The starting design is an 84-residue minibinder that sits against the β-sheet of its target, a NIPSNAP domain-containing protein from Tumebacillus.

Target sequence: MAVRGFFEYRIEDGKREDYIQLIAKLRAKRTQAGLENYSVSESIDQKNLVVETFLAPSMEEYRDVEAKLLKDPETVELLQTLDTYIVGGLARKRSGFLPN

Starting binder sequence: MIDEILSKLDKSLIKEIDLIIAYDEEGNLKLNIIVLLEDEDGEESRAAIPLDVTKEKLKEILDEFEESGEYKVNGIGDIKKAKQ

Backbone model:
Amino acid sequence: MAVRGFFEYRIEDGKREDYIQLIAKLRAKRTQAGLENYSVSESIDQKNLVVETFLAPSMEEYRDVEAKLLKDPETVELLQTLDTYIVGGLARKRSGFLPN
Amino acid sequence: MIDEILSKLDKSLIKEIDLIIAYDEEGNLKLNIIVLLEDEDGEESRAAIPLDVTKEKLKEILDEFEESGEYKVNGIGDIKKAKQ
Repeated sequence: MAVRGFFEYRIEDGKREDYIQLIAKLRAKRTQAGLENYSVSESIDQKNLVVETFLAPSMEEYRDVEAKLLKDPETVELLQTLDTYIVGGLARKRSGFLPN
Repeated sequence: MIDEILSKLDKSLIKEIDLIIAYDEEGNLKLNIIVLLEDEDGEESRAAIPLDVTKEKLKEILDEFEESGEYKVNGIGDIKKAKQ
């Protein structure tokens, strides 16, 4: 059963330019690993609020993609850097999945 | 239109809806509909429904949410300000 996942978070003031460069690399890693229809959108009405969305063929396949990415040292470094760009760190990132 | 947009969710579990207007990396206007759900055990979860919209379609969606009154909806006022 296909699922649509999302992440939502706020970027620290002063980190937006760095975030733009980082997220392009992370998006490439995630799409190469199998996530489809990947979109990153920045809110017009809420400062520094970002929503990422993507499709996976199933929750099981999403977890396989996630596991593969966490074994890639470059992806791990990108996530560690992203942790420093997000208000409250990765712990404050909101996420969820919807059957598509 | 709202019923179709929310059709993949168990509407009885919807607690709150946040509407976020955004541009994607290609400059396309999107309405991100973030839905907070709460099950019988009080466990919360979230889902996102991203929609590609024109300004005209966005107005129709916002009007329908306001007229419905069925859901607790956040963000309409801020979106109306940001549109102009």

The binder's first strand pairs with a target strand, with backbone hydrogen bonds from binder Ile21 and Tyr23 to target Ile44 and Glu42. Its second and third strands cover target Phe6, Val51 and Thr53, while a loop reaches target Leu98 and Asn100.

All structures and effects on binding described here are computed, not measured. Each design makes one edit to the baseline, the best design so far.

## Design 1: Ile34Lys

Q: What does Ile34Lys do in the binder's second strand?

A: Predicted affinity is far lower, and the start remains the baseline. Ile34 rests against target Phe6, whereas the lysine design cannot be placed reliably on the target. A charge is probably costly against this aromatic patch.

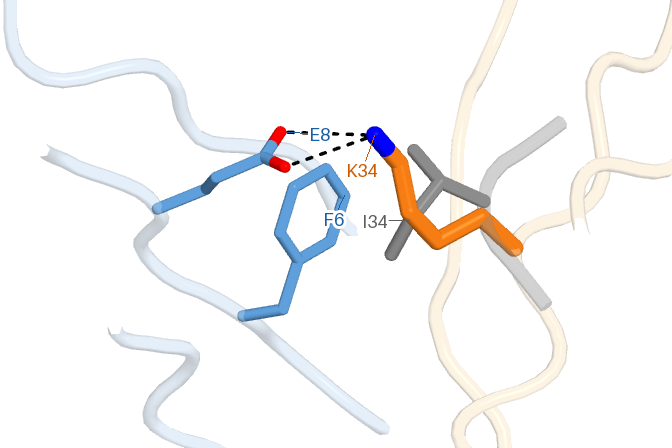
Ile34Lys, with the old side chain in gray, the new one in orange, and target Phe6 and Glu8 in blue. Throughout, dashed lines are the polar contacts of just the one model drawn; the text counts only contacts that most of the models share.

## Design 2: Leu29Lys

Q: How does Leu29Lys, earlier in that strand, fare?

A: Predicted binding is greatly reduced, so Leu29 stays. The leucine only grazes target Ile44, and with lysine no dependable bound arrangement emerges. So light a contact hardly explains the loss; the leucine may help support the binder's own fold.

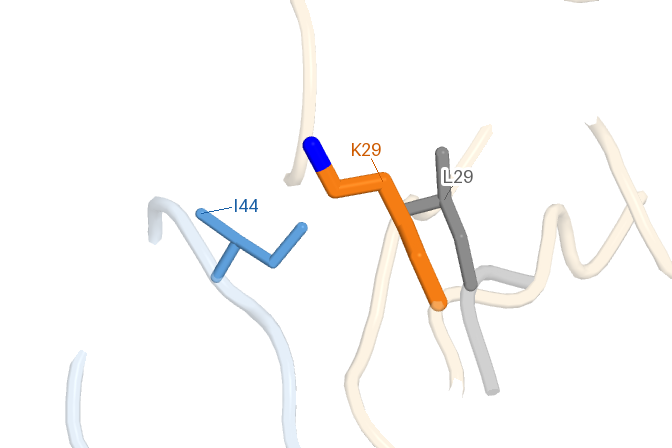
Leu29Lys beside target Ile44.

## Design 3: Tyr23Leu

Q: What follows from Tyr23Leu in the binder's first strand?

A: Predicted affinity is higher, and this becomes the baseline. Like tyrosine, leucine makes a backbone hydrogen bond with target Glu42 and lies against target Ile44. Elsewhere, binder Ala82 leaves target Asp45. The contacts give no clear cause, though a smaller side chain may fit more easily beside the paired strands.

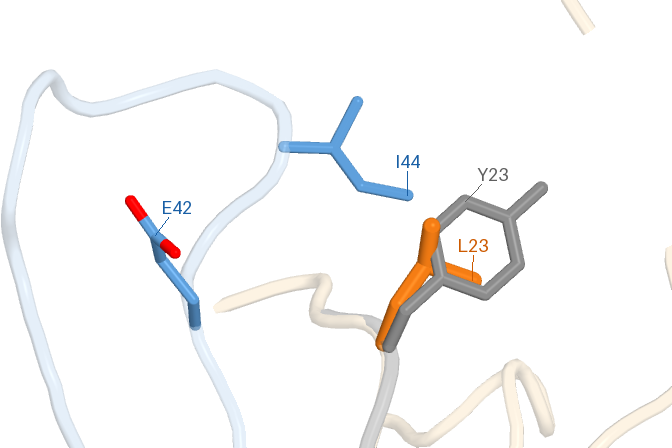
Tyr23Leu with target Glu42 and Ile44.

## Design 4: Ile21Ala

Q: Does Ile21Ala, shortening another first-strand side chain, make a difference?

A: Predicted binding is essentially unchanged, and the baseline keeps Ile21. Alanine retains the backbone pairing and packing with target Ile44, but loses a hydrogen bond to target Ser43 and contact with target Asp45. Binder Ala82 now also meets Ile44, one of several shifts that may offset those losses.

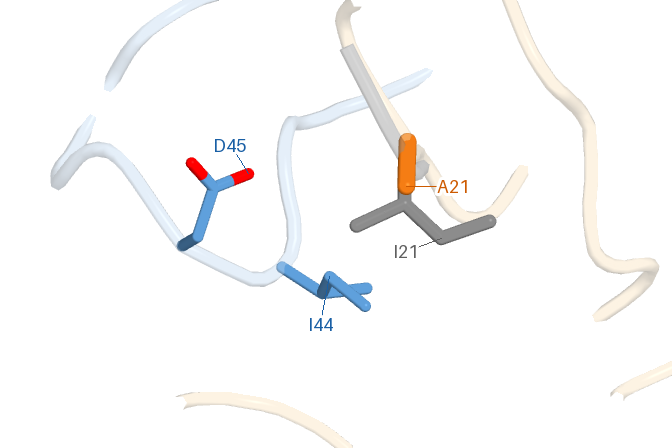
Ile21Ala with target Ile44 and Asp45.

## Design 5: Asn32Asp

Q: What happens when Asn32Asp adds a negative charge to the binder's second strand?

A: Predicted affinity stays about level, and the edit is not kept. Both side chains hydrogen-bond to target Ser41 and touch target Val51. Their similar shapes probably let them do the same job.

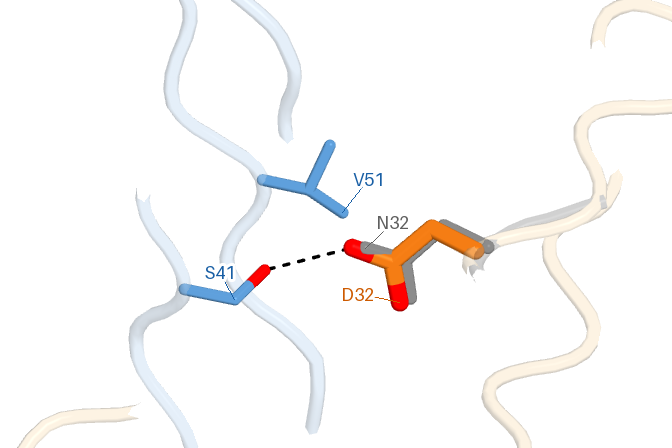
Asn32Asp next to target Ser41 and Val51.

## Design 6: Pro50Asp

Q: How does the binder's third strand respond to Pro50Asp?

A: Predicted binding is sharply reduced, so Pro50 remains. Proline nestles against target Arg4 and Thr53. Aspartate forms a salt bridge with the former and a hydrogen bond with the latter. These attractive contacts do not account for the result; perhaps they fail to repay the cost of stripping water from the charge, or of losing proline's rigidity.

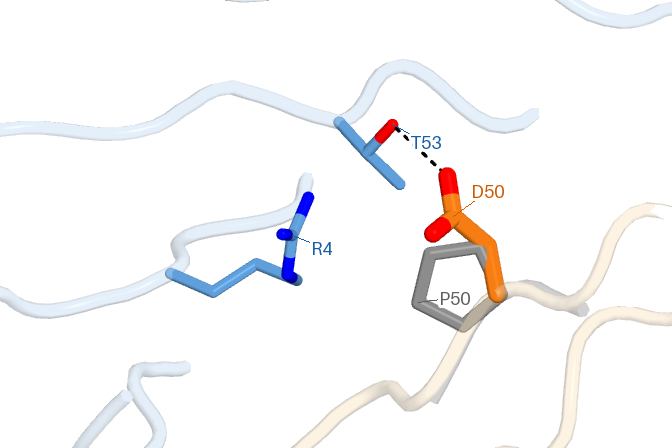
Pro50Asp with target Arg4 and Thr53.

## Design 7: Asn32His

Q: What comes of placing a ring in the binder's second strand with Asn32His?

A: There is little change in predicted affinity, and Asn32 stays. Histidine preserves the hydrogen bond to target Ser41 and the contact with target Val51. Together with the aspartate design, this suggests that the site accepts varied polar side chains.

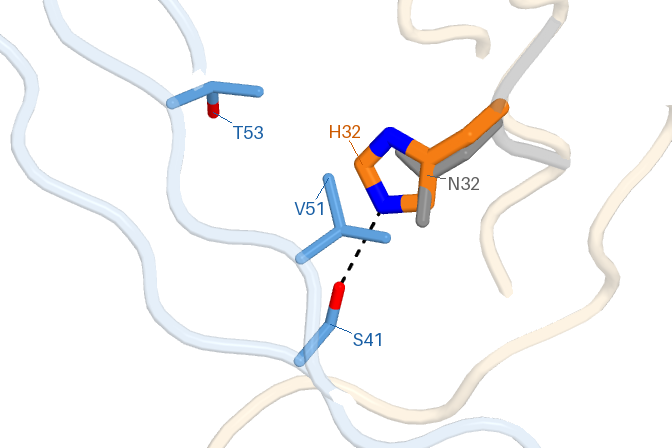
Asn32His among target Ser41, Val51 and Thr53.

## Design 8: Lys30Gln

Q: Lys30Gln removes a charge from the binder's second strand; with what effect?

A: Predicted affinity is much lower, and the edit is dropped. Lysine and glutamine both merely brush target Ser39 and Ser41, while binder Ile20 shifts from target Ser43 to Val51. The contacts leave so large a loss unexplained.

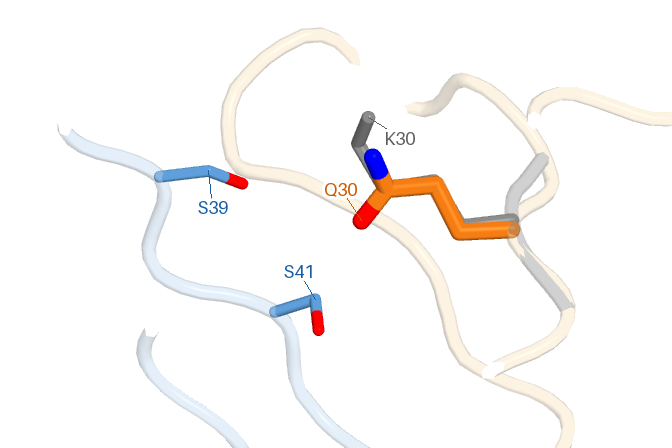
Lys30Gln near target Ser39 and Ser41.

## Design 9: Ala22Asn

Q: What does Ala22Asn do within the binder's pairing strand?

A: It greatly reduces predicted binding, and the baseline stands. Alanine tucks against target Ser41 and Glu42, between the binder residues that pair with the target backbone. The asparagine design yields no trustworthy model of the complex, plausibly because a larger side chain crowds the strands apart.

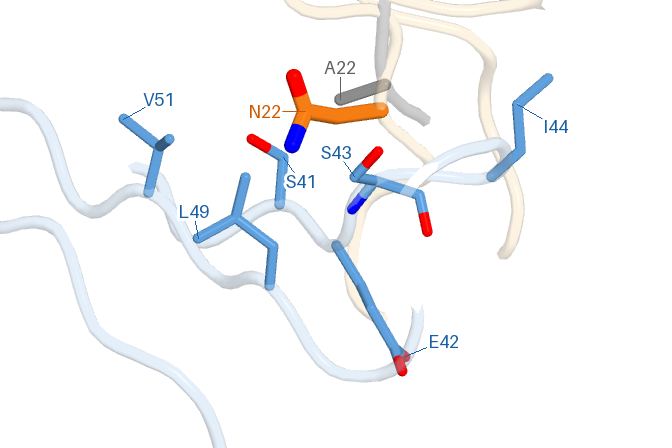
Ala22Asn with target Ser41, Glu42, Ser43, Ile44, Leu49 and Val51.

## Design 10: Leu23Asn

Q: How does the neighbouring binder position take a polar residue, in Leu23Asn?

A: Predicted binding is about the same, so Leu23 is retained. Asparagine keeps the backbone bond to target Glu42 and the contact with target Ile44. Leucine's advantage over tyrosine therefore seems more a matter of size than of hydrophobicity.

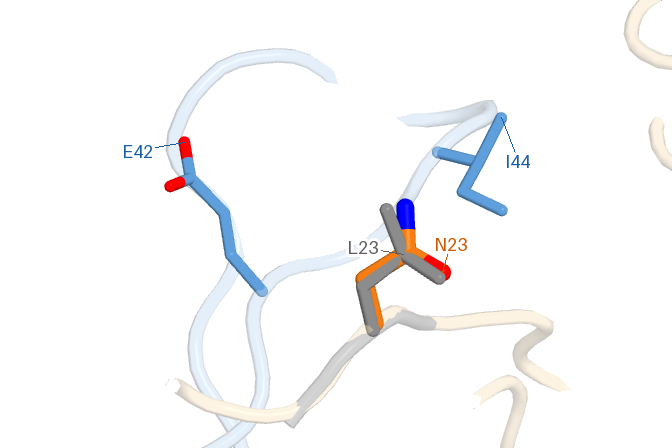
Leu23Asn beside target Glu42 and Ile44.

## Design 11: Arg46Ala

Q: What is the effect of Arg46Ala in the binder's third strand?

A: Predicted affinity holds roughly steady, and Arg46 stays. Arginine touches target Phe6 and Arg94, bringing like charges together. Alanine keeps only the Phe6 contact, and binder Asp18 gains a salt bridge to Arg94. Better electrostatics may balance the lost packing.

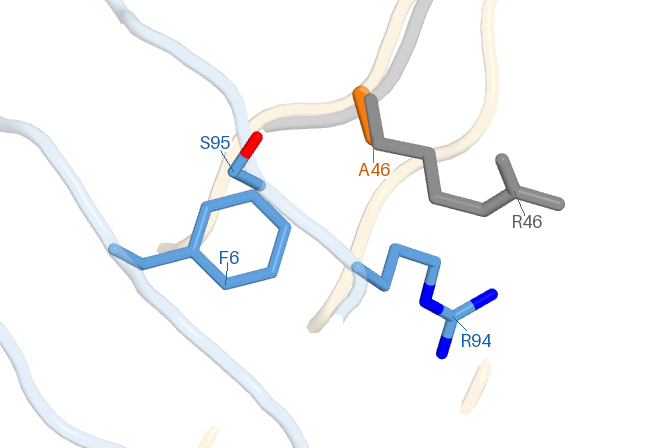
Arg46Ala with target Phe6, Arg94 and Ser95.

## Design 12: Glu25Arg

Q: What if Glu25Arg reverses a charge in the loop after the binder's first strand?

A: Predicted binding is largely unchanged, and the edit is not carried forward. Glutamate forms a salt bridge with target Arg27 and a backbone bond with target Val40. Arginine instead lies against the target's Ile20, near the like charge of target Arg16. The loop seems able to exchange partners at little cost.

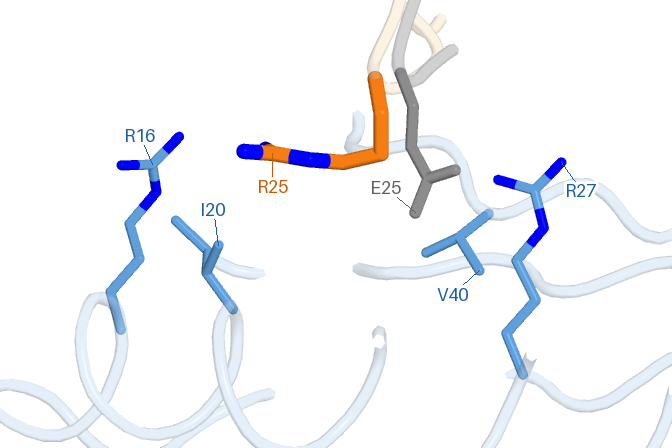
Glu25Arg with target Arg16, Ile20, Arg27 and Val40.

## Design 13: Ala22Phe

Q: How does Ala22Phe, an aromatic edit in the binder's pairing strand, perform?

A: Predicted affinity falls steeply, so Ala22 remains. Alanine's fit against target Ser41 and Glu42 gives way to a binder whose placement is uncertain. Since polar and hydrophobic replacements fare alike, limited room is the likely cause.

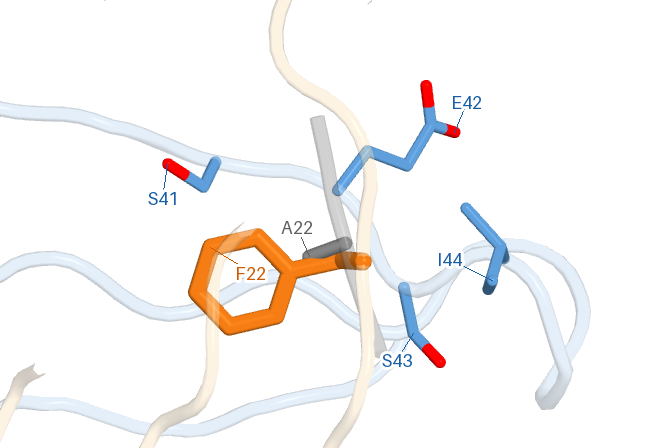
Ala22Phe alongside target Ser41, Glu42, Ser43 and Ile44.

## Design 14: Asp24Ala

Q: What results from Asp24Ala at the end of the binder's first strand?

A: Predicted binding is strongly reduced, and Asp24 is kept. Aspartate only skims target Ser39, Val40 and Ser41, and alanine has no lasting target contact. Binder Glu25 also loses its bonds to target Arg27 and Val40, and binder Ile21 its bond to target Ser43. Other designs shed those bonds harmlessly, so aspartate may matter more for shaping the adjoining turn.

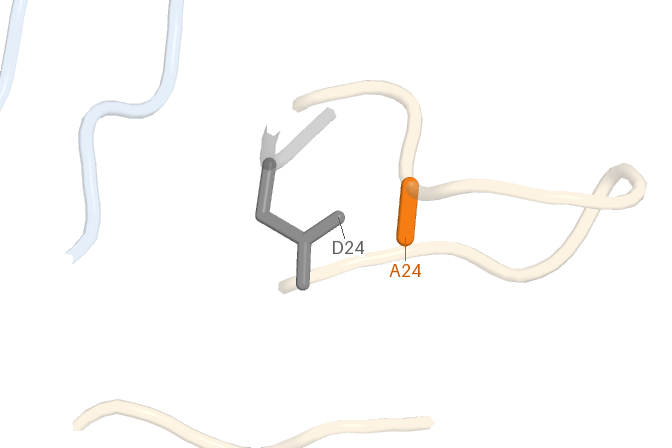
Asp24Ala, with the old binder overlaid on the new pose and no target residue near enough to draw.

## Design 15: Ile20His

Q: What does Ile20His change in the binder's first strand?

A: Predicted affinity is lower, leaving the baseline in place. Isoleucine sits against target Ser43 and Leu49. Histidine keeps the Leu49 contact and hydrogen-bonds to target Glu8, but leaves Ser43. An aliphatic side chain probably suits this partly hydrophobic spot better than a polar ring.

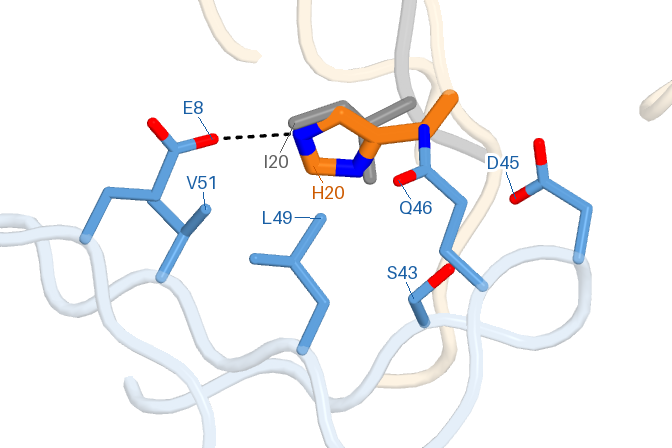
Ile20His amid target Glu8, Ser43, Asp45, Gln46, Leu49 and Val51.

## Design 16: Lys83Leu

Q: How does Lys83Leu, in the binder's third helix, affect the complex?

A: Predicted binding is improved, and Leu83 joins Leu23 in the baseline. Neither lysine nor leucine contacts the target consistently here. Binder Ile20 moves from target Ser43 to Val51, but that also happens with Lys30Gln, so the contacts do not explain the gain.

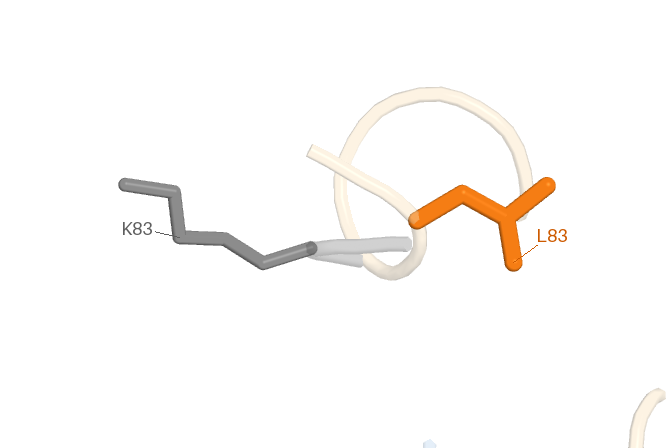
Lys83Leu, with no target residue close enough to show.

## Design 17: Ile21Ala

Q: What does Ile21Ala do in a binder carrying Leu83?

A: It raises predicted affinity and is carried forward. Alanine keeps the backbone pairing and packing with target Ile44 while giving up the bond to target Ser43, and binder Glu25 leaves target Val40. Binder Ala82 now meets target Ile44 and Asp45, and binder Leu83 also reaches Ile44. The smaller residue may let the helix settle closer, which could explain why the edit helps with Leu83 but is neutral with Lys83.

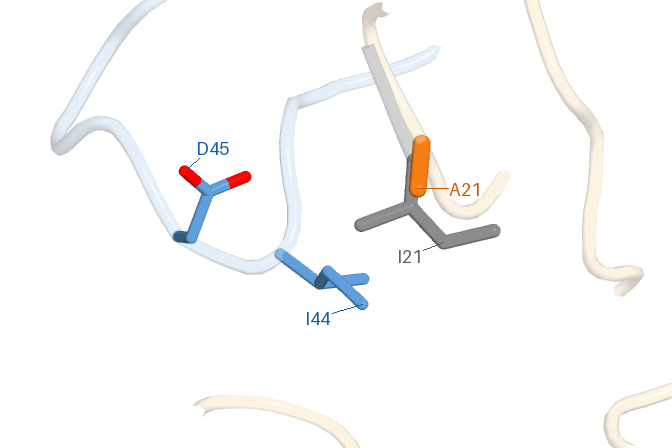
Ile21Ala next to target Ile44 and Asp45.

## What this target wants

Design 17 is the best overall, combining Ile21Ala, Tyr23Leu and Lys83Leu. Its predicted affinity is far higher than that of the start, and its interface is modelled with confidence.

Final binder sequence: MIDEILSKLDKSLIKEIDLIAALDEEGNLKLNIIVLLEDEDGEESRAAIPLDVTKEKLKEILDEFEESGEYKVNGIGDIKKALQ

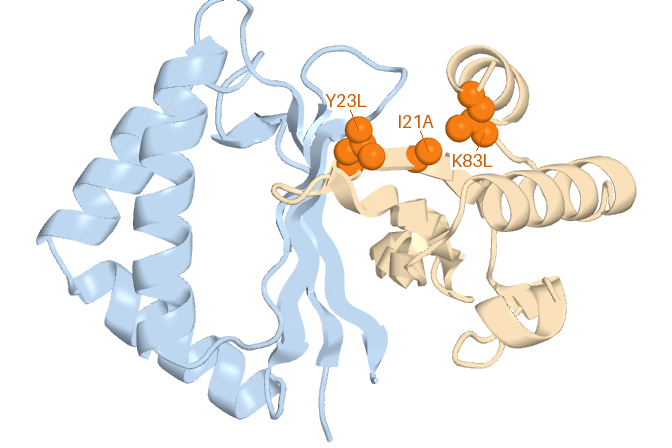
The whole final complex, with the target in pale blue, the binder in pale orange and side chains that differ from the start as orange spheres.

The predictions favor a binder strand that pairs with the backbone of target Glu42 and Ile44 and carries modest side chains: alanine at 22, leucine or asparagine at 23, and alanine at 21 when leucine occupies 83. Across the sheet they favor nonpolar packing, with binder Ile20 against target Leu49 and Val51, binder Ile34 against target Phe6, and binder Pro50 against target Arg4 and Thr53.

They also favor keeping binder Asp24, Leu29 and Lys30, although these hardly meet the target. Binder positions 25 and 46 tolerate the replacements tried, and 32 accepts several polar residues. The predictions argue against bulk at binder position 22, lysine at 29 or 34, and trading the nonpolar residues at 20 or 50 for polar ones, even when a new hydrogen bond or salt bridge appears.